# Shaping a minibinder for nucleoside diphosphate kinase

The target is nucleoside diphosphate kinase from Methanoculleus marisnigri.

Target sequence: MDRTFVMVKPDGVQRGLVGEIVSRFEAKGLKLVGAKLELLPEGRVVEQYREHLEKPFFPGLKAYIMSGPCFLMAWEGKGVVAVVRRMVGATNPAEAAPGSIRGNFALDIGRNVIHASDSPESAARELGIHFAAGELVDYSRIDEPVLYE

Starting binder sequence: QQWSSPNPKRAPIMAGAAYLMLLDAAPDESDEGLEELVQIGKEVFVANGAMTREEADDYMDAALEDIRRDRER

Here is the predicted structure of the unmutated complex.
């Protein structure tokens, strides 16, 4: 079973989207193995975005991601990195009904407010940045035999 | 609620948010998909009052160009 990192960014938390996002992943059969609400310390923002520190966008990126709490999650499942990436795309507001000037409510929930690791290598790195070993939980879901038979 | 005062650097912070949105999307998006995301982001930031149209064009196009440059390496 693979694990991936998912983060609801400050805008998603303040829009009250955490519950809906978690519900979608659970309905897909993914297993939640870590979760926390956190104001990210600067050191972890620097580690997460180390490749971008010298970009002219980095000061604004740092100020944005630190502007409010993020909801950090670890999800487990077969091929979970790819599954979560596809699910984030599937929540695109273009599939809903974009057309309102207030489009930030109809804008892609997955693309605008969620970060998800883009590869198994990135997932391992990002989980290691954001979760201590004791913050991730090993357990079996009662329905695992049905999900993966 | 939200941050407490007008921020004279609001557009650069929103440009950082836009860059992050594109960075998160880029691994799975075609060039055309990234262009669509840029257009959506411009409309959202202008509608929210976070950027003028000119700022949205400048910052979002620069962010897209930077992401494209990184993907070519």
């Amino acid at each position: 079973m693979d694990r991936t990192f998912v983060m609801v960014k400050p805008d998603g938390v303040q829009r009250g989207l955490v519950g809906e996002i978690v519900s979608r992943f659970e309905a897909k059969g993914l297993k939640l193995v870590g979760a926390k609400l956190e104001l990210l310390p600067e050191g972890r923002v620097v580690e997460q975005y180390r490749e971008h520190l010298e970009k002219p966008f980095f000061p604004g990126l740092k100020a944005y991601i630190m502007s409010g709490p993020c909801f950090l999650m670890a999800w487990e499942g077969k091929g979970v990195v790819a599954v979560v990436r596809r699910m984030v795309g599937a929540t695109n507001p273009a599939e809903a009904a974009p057309g309102s000037i207030r489009g930030n409510f109809a804008l892609d929930i997955g693309r605008n407010v969620i970060h998800a690791s883009d590869s198994p290598e990135s997932a391992a790195r990002e989980l290691g940045i954001h979760f201590a070993a004791g913050e991730l939980v090993d357990y079996s879901r009662i329905d695992e035999p049905v999900l993966y038979e | 609620q939200q941050w407490s005062s007008p921020n004279p650097k609001r557009a650069p912070i929103m440009a950082g948010a836009a860059y992050l949105m594109l960075l998160d999307a880029a691994p799975d998006e075609s060039d055309e998909g990234l262009e669509e995301l840029v257009q959506i982001g411009k409309e959202v930031f202008v509608a929210n009052g976070a950027m003028t149209r000119e700022e949205a064009d400048d910052y979002m196009d620069a962010a897209l160009e930077d992401i494209r440059r990184d993907r070519e390496r």

All structures and binding outcomes here are computed rather than measured, with designs compared by a model's score for the interface.

## Helix 1 and the target's aromatic residues

Binder L20, in helix 1, rests against target K9, Y49, L61 and Y64. What does L20A do?

It brings a large predicted gain and becomes the running best. Alanine touches only target Y64, and the binder repositions: its L37 meets target P93, its Y59 meets target F57, and its Y19 loses a hydrogen bond to target H52. Leucine may have been too bulky to let the rest of the binder settle.

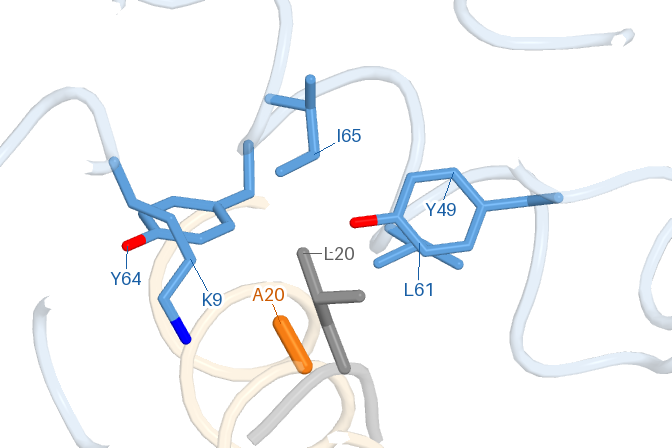
L20A, with the old side chain gray, the new one orange, and target K9, Y49, L61, Y64 and I65 blue. Throughout, dashed lines are the polar contacts of just the one model drawn; a bond that most other predictions lack is treated as absent in the text.

Binder A62, in helix 3, touches target F57. How does A62E fare?

It is predicted to bind worse and is dropped. Glutamate still touches the ring, while binder L37 leaves target P93. These contacts offer no firm explanation.

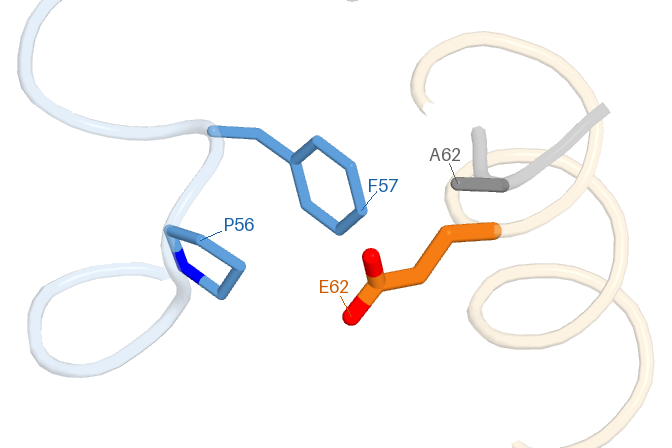
A62E beside target P56 and F57.

In helix 1, binder L23 lies against target Y49 and H52. What follows from L23F?

The predicted loss is large, so leucine stays. The model cannot place this binder reliably, leaving no new contacts to inspect. Perhaps the rigid ring does not fit the space leucine occupies.

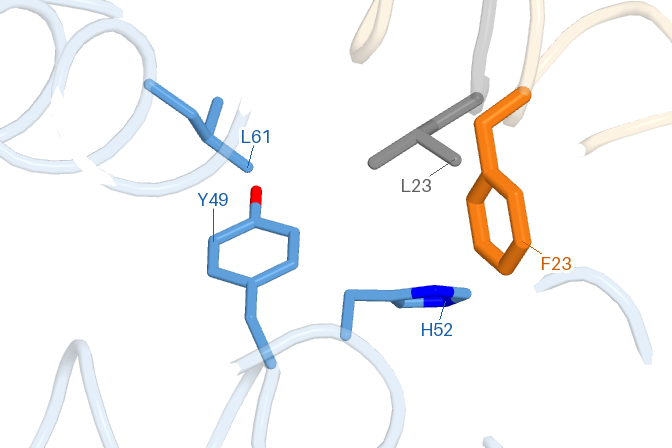
L23F with target Y49, H52 and L61.

## The binder's N-terminal region and the surface around target F57

Binder S4 sits in a loop without lasting target contact. Does S4A matter?

The score is about level, and the running best stands. Alanine also makes no consistent contact. Binder L37 again leaves target P93, suggesting that this contact counts for little.

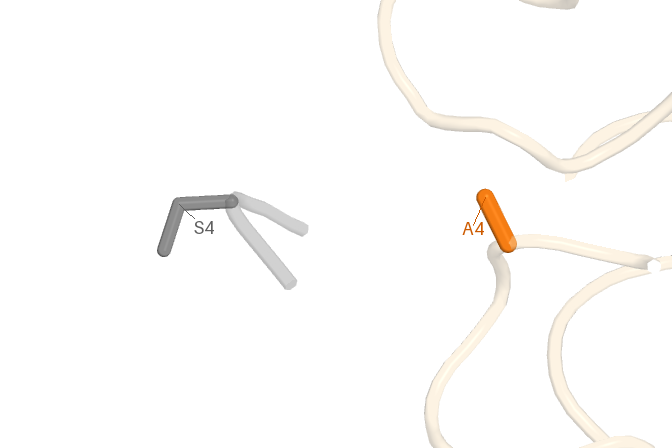
S4A, with the old binder laid onto the new pose and no target residue near enough to draw.

Binder A63, in helix 3, meets target F57. What happens with A63I?

Predicted binding is essentially unchanged, and alanine is retained. Isoleucine also meets the ring, but binder Y19 and L23 lose contact with target H52 and Y49, respectively. Extra nonpolar bulk seems tolerated without being useful.

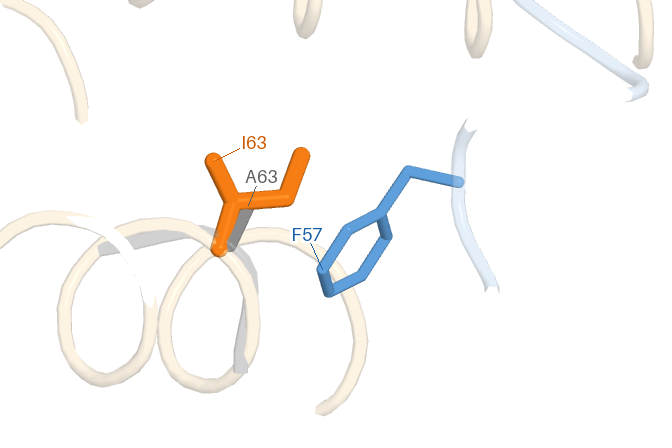
A63I next to target F57.

Binder P12, early in helix 1, only grazes target G60. How does P12Q compare?

It is superior by the score and joins L20A in the running best. Glutamine lies against target G60 and A63, although binder L37 parts from target P93. The longer side chain probably covers surface that proline cannot reach.

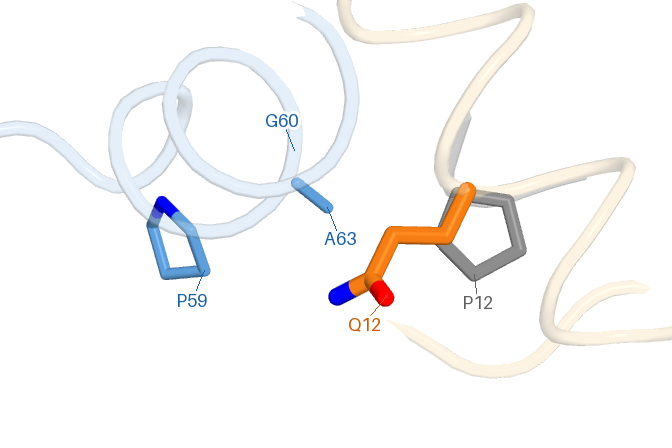
P12Q with target P59, G60 and A63.

Binder D66, in helix 3, touches target K55 and F57 and forms a salt bridge with the lysine. What does D66W bring?

The result is expected to be a weaker binder and is set aside. Tryptophan contacts target P56 and F57, but the salt bridge disappears. Binder Y59 and A63 lose target F57, and binder Q12 loses target A63. Both the missing polar partner and crowding could contribute.

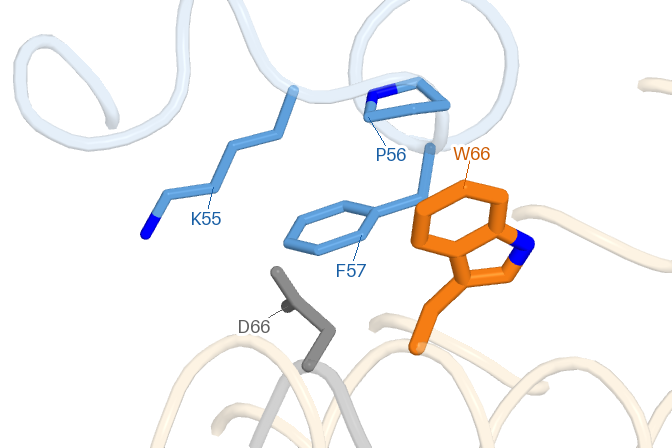
D66W with target K55, P56 and F57.

## Helix 2 and the contacts near target K55 and F57

Binder E36, in helix 2, lies near another negative charge, target E95. What is the effect of E36D?

The two designs score about alike, so E36 remains. The shorter aspartate has no regular target contact. Any repulsion it relieves appears to matter little.

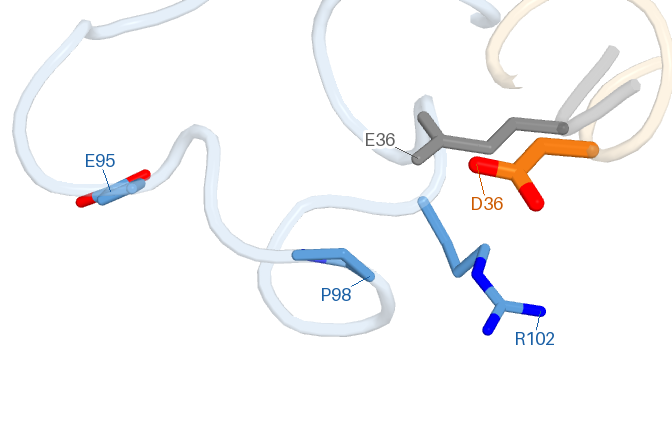
E36D with target E95, P98 and R102.

Binder Y19, in helix 1, nestles against target F57 and L61. How does Y19L turn out?

It is far inferior by the score and is discarded. Leucine keeps only target F57, and the binder moves: its L23 loses target Y49, and its A62 and A63 lose target F57. Tyrosine's particular shape or polarity may help seat both helices.

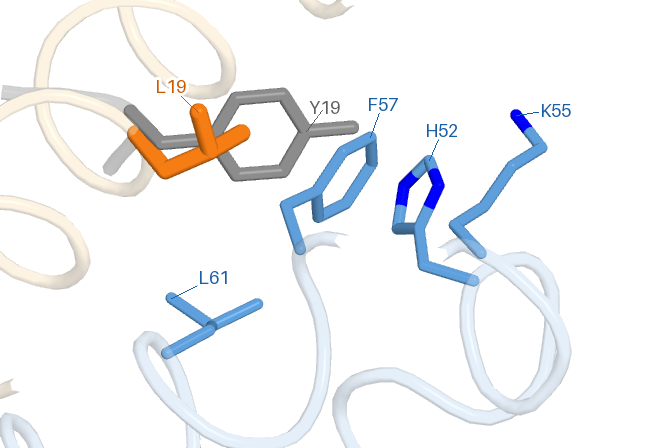
Y19L with target H52, K55, F57 and L61.

Binder A62 still touches target F57. What does A62E do now that the running best includes P12Q?

This round shows no appreciable predicted difference, and the change is not kept. Glutamate again preserves the ring contact. Its cost apparently depends on the surrounding design, though it helps in neither setting.

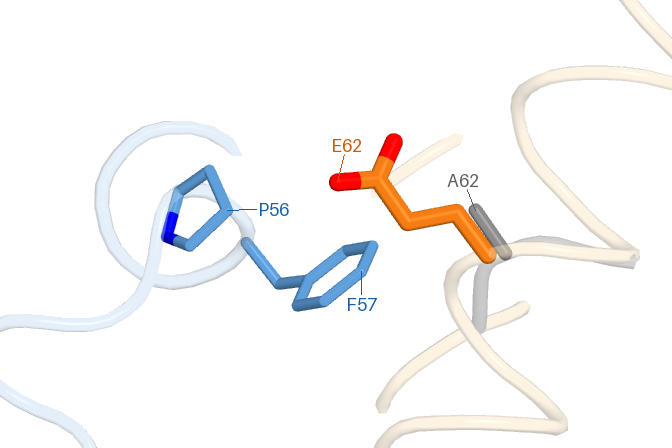
A62E shown with target P56 and F57.

Next along helix 3, binder A63 also rests on target F57. What comes of A63G?

A large predicted loss rules it out. Glycine scarcely reaches the ring, and the binder shifts, bringing its A15 against target F57 while its D66 loses that contact. Binder Q12 and I13 lose target A63 and S67, respectively. Since isoleucine is tolerated, this position probably needs at least a methyl group, and glycine may also loosen the helix.

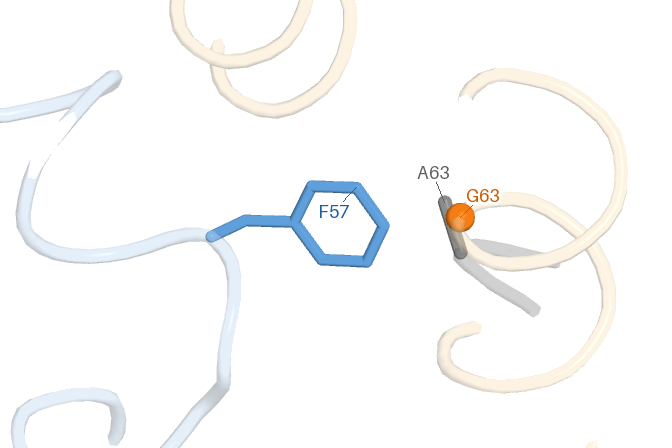
A63G beside target F57.

Binder D66 pairs its charge with target K55 and touches target F57. How does D66S fare?

It is predicted to bind about as well, leaving the running best unchanged. Serine hydrogen-bonds to target K55 and still touches F57. Taken with D66W, this suggests that a compact polar partner for the lysine suffices, even without a charge.

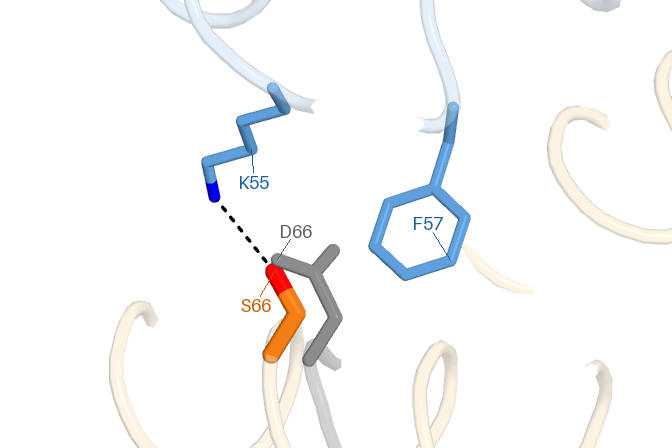
D66S with target K55 and F57.

## Further along helix 2

Binder E43 has no persistent contact with the target. Does E43D make a difference?

The score hardly moves, and glutamate stays. Aspartate finds no regular partner either, so the change probably presents the target with much the same surface.

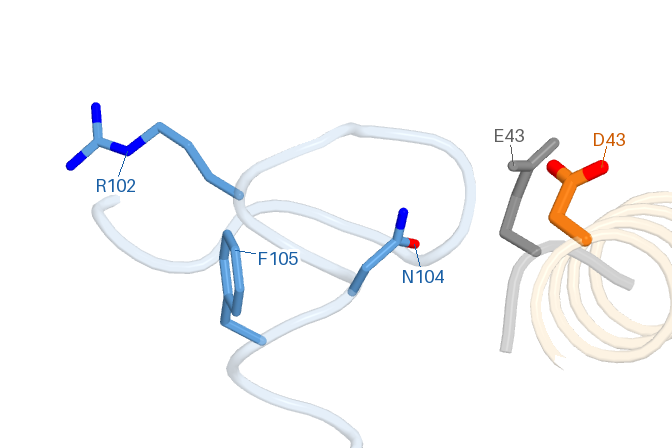
E43D with target R102, N104 and F105.

Binder I40, in the same helix, just brushes target L107. What happens with I40T?

The variant is expected to be a much weaker binder and is not carried forward. Threonine holds no lasting target contact, and the binder's placement alters: its Q12, I13 and Y59 lose target A63, S67 and F57, respectively. Such a faint original contact hardly explains this. Isoleucine may instead support the binder's own fold.

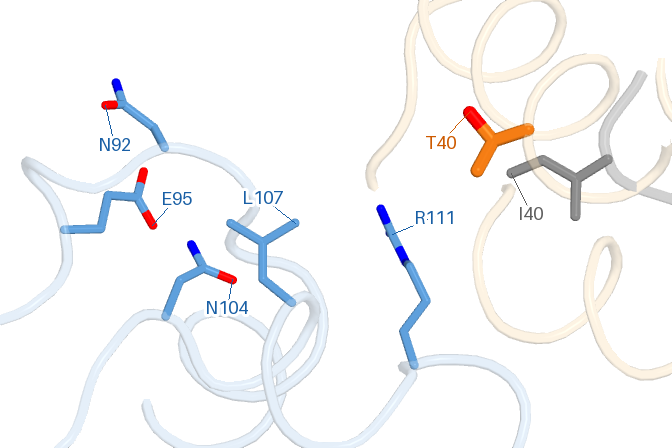
I40T with target N92, E95, N104, L107 and R111.

## Helix 1, from target R85 to F57

Binder D24 forms a salt bridge with target K9, touches and hydrogen-bonds to target H115, and makes a backbone hydrogen bond to target R85. What does D24W do?

It is predicted to bind worse, so aspartate is kept. Tryptophan retains the backbone bond, contacts target R85, V88, R111, H115 and A116, and hydrogen-bonds to the backbone of target A116. However, the salt bridge and the hydrogen bond to target H115 vanish, and binder M21 loses target N112. Broader contact seems a poor exchange for matched polar interactions.

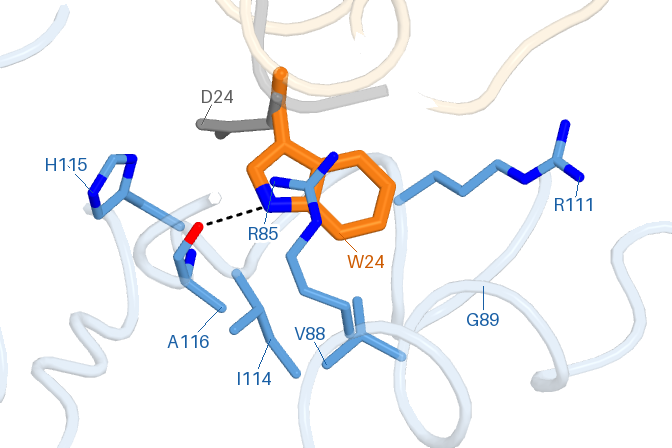
D24W with target R85, V88, R111, H115 and A116 among the residues drawn.

Binder A25 makes only glancing contact with target R85. How does A25G compare?

By the score it is greatly inferior, and alanine remains. Glycine keeps the glancing contact, but the binder shifts and its Q12 loses target A63. The local contacts do not explain the loss; glycine's flexibility may destabilize helix 1.

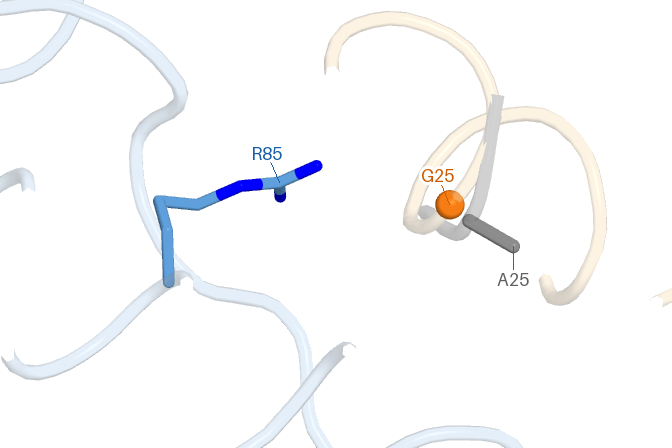
A25G beside target R85.

Binder Y19 lies against target F57 and L61. What follows from Y19F, which removes its hydroxyl group?

Predicted binding is far worse, and tyrosine stays. Phenylalanine touches both target residues, yet the binder moves and its Q12 loses target A63. Together with Y19L, this points to a role for the hydroxyl. The contacts do not reveal that role, since the hydrogen bond to target H52 already disappears with L20A.

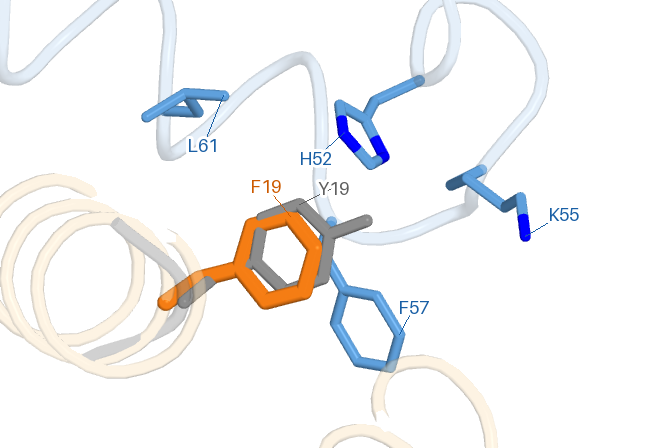
Y19F with target H52, K55, F57 and L61.

## The whole interface

The best design overall carries L20A and P12Q. It is predicted to bind far better than the starting design, and its interface is modelled with confidence.

Final binder sequence: QQWSSPNPKRAQIMAGAAYAMLLDAAPDESDEGLEELVQIGKEVFVANGAMTREEADDYMDAALEDIRRDRER

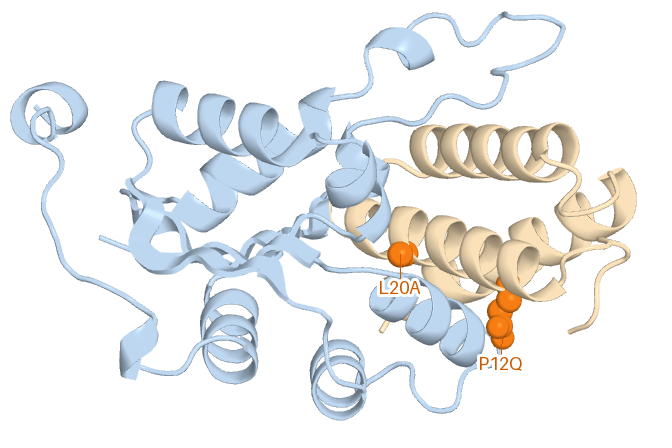
The final complex, with the target pale blue, the binder pale orange and the side chains changed by L20A and P12Q as orange spheres.

Along binder helix 1, the predictions favor glutamine at 12 to reach target G60 and A63, tyrosine at 19 against target F57 and L61, and a small alanine at 20 beside target Y64. They also favor leucine at 23 against target Y49 and H52, and aspartate at 24 to pair with target K9 and H115.

On binder helix 3, positions 59, 62, 63 and 66 gather around target F57, while binder D66 and D70 form salt bridges with target K55. Alanine suits binder position 62, alanine or isoleucine suits 63, and aspartate or serine suits 66.

The predictions disfavor large aromatics at binder positions 23, 24 and 66, glycine at helical positions 25 and 63, and leucine or phenylalanine at 19. They also prefer isoleucine to threonine at binder position 40, even though it makes little contact with the target.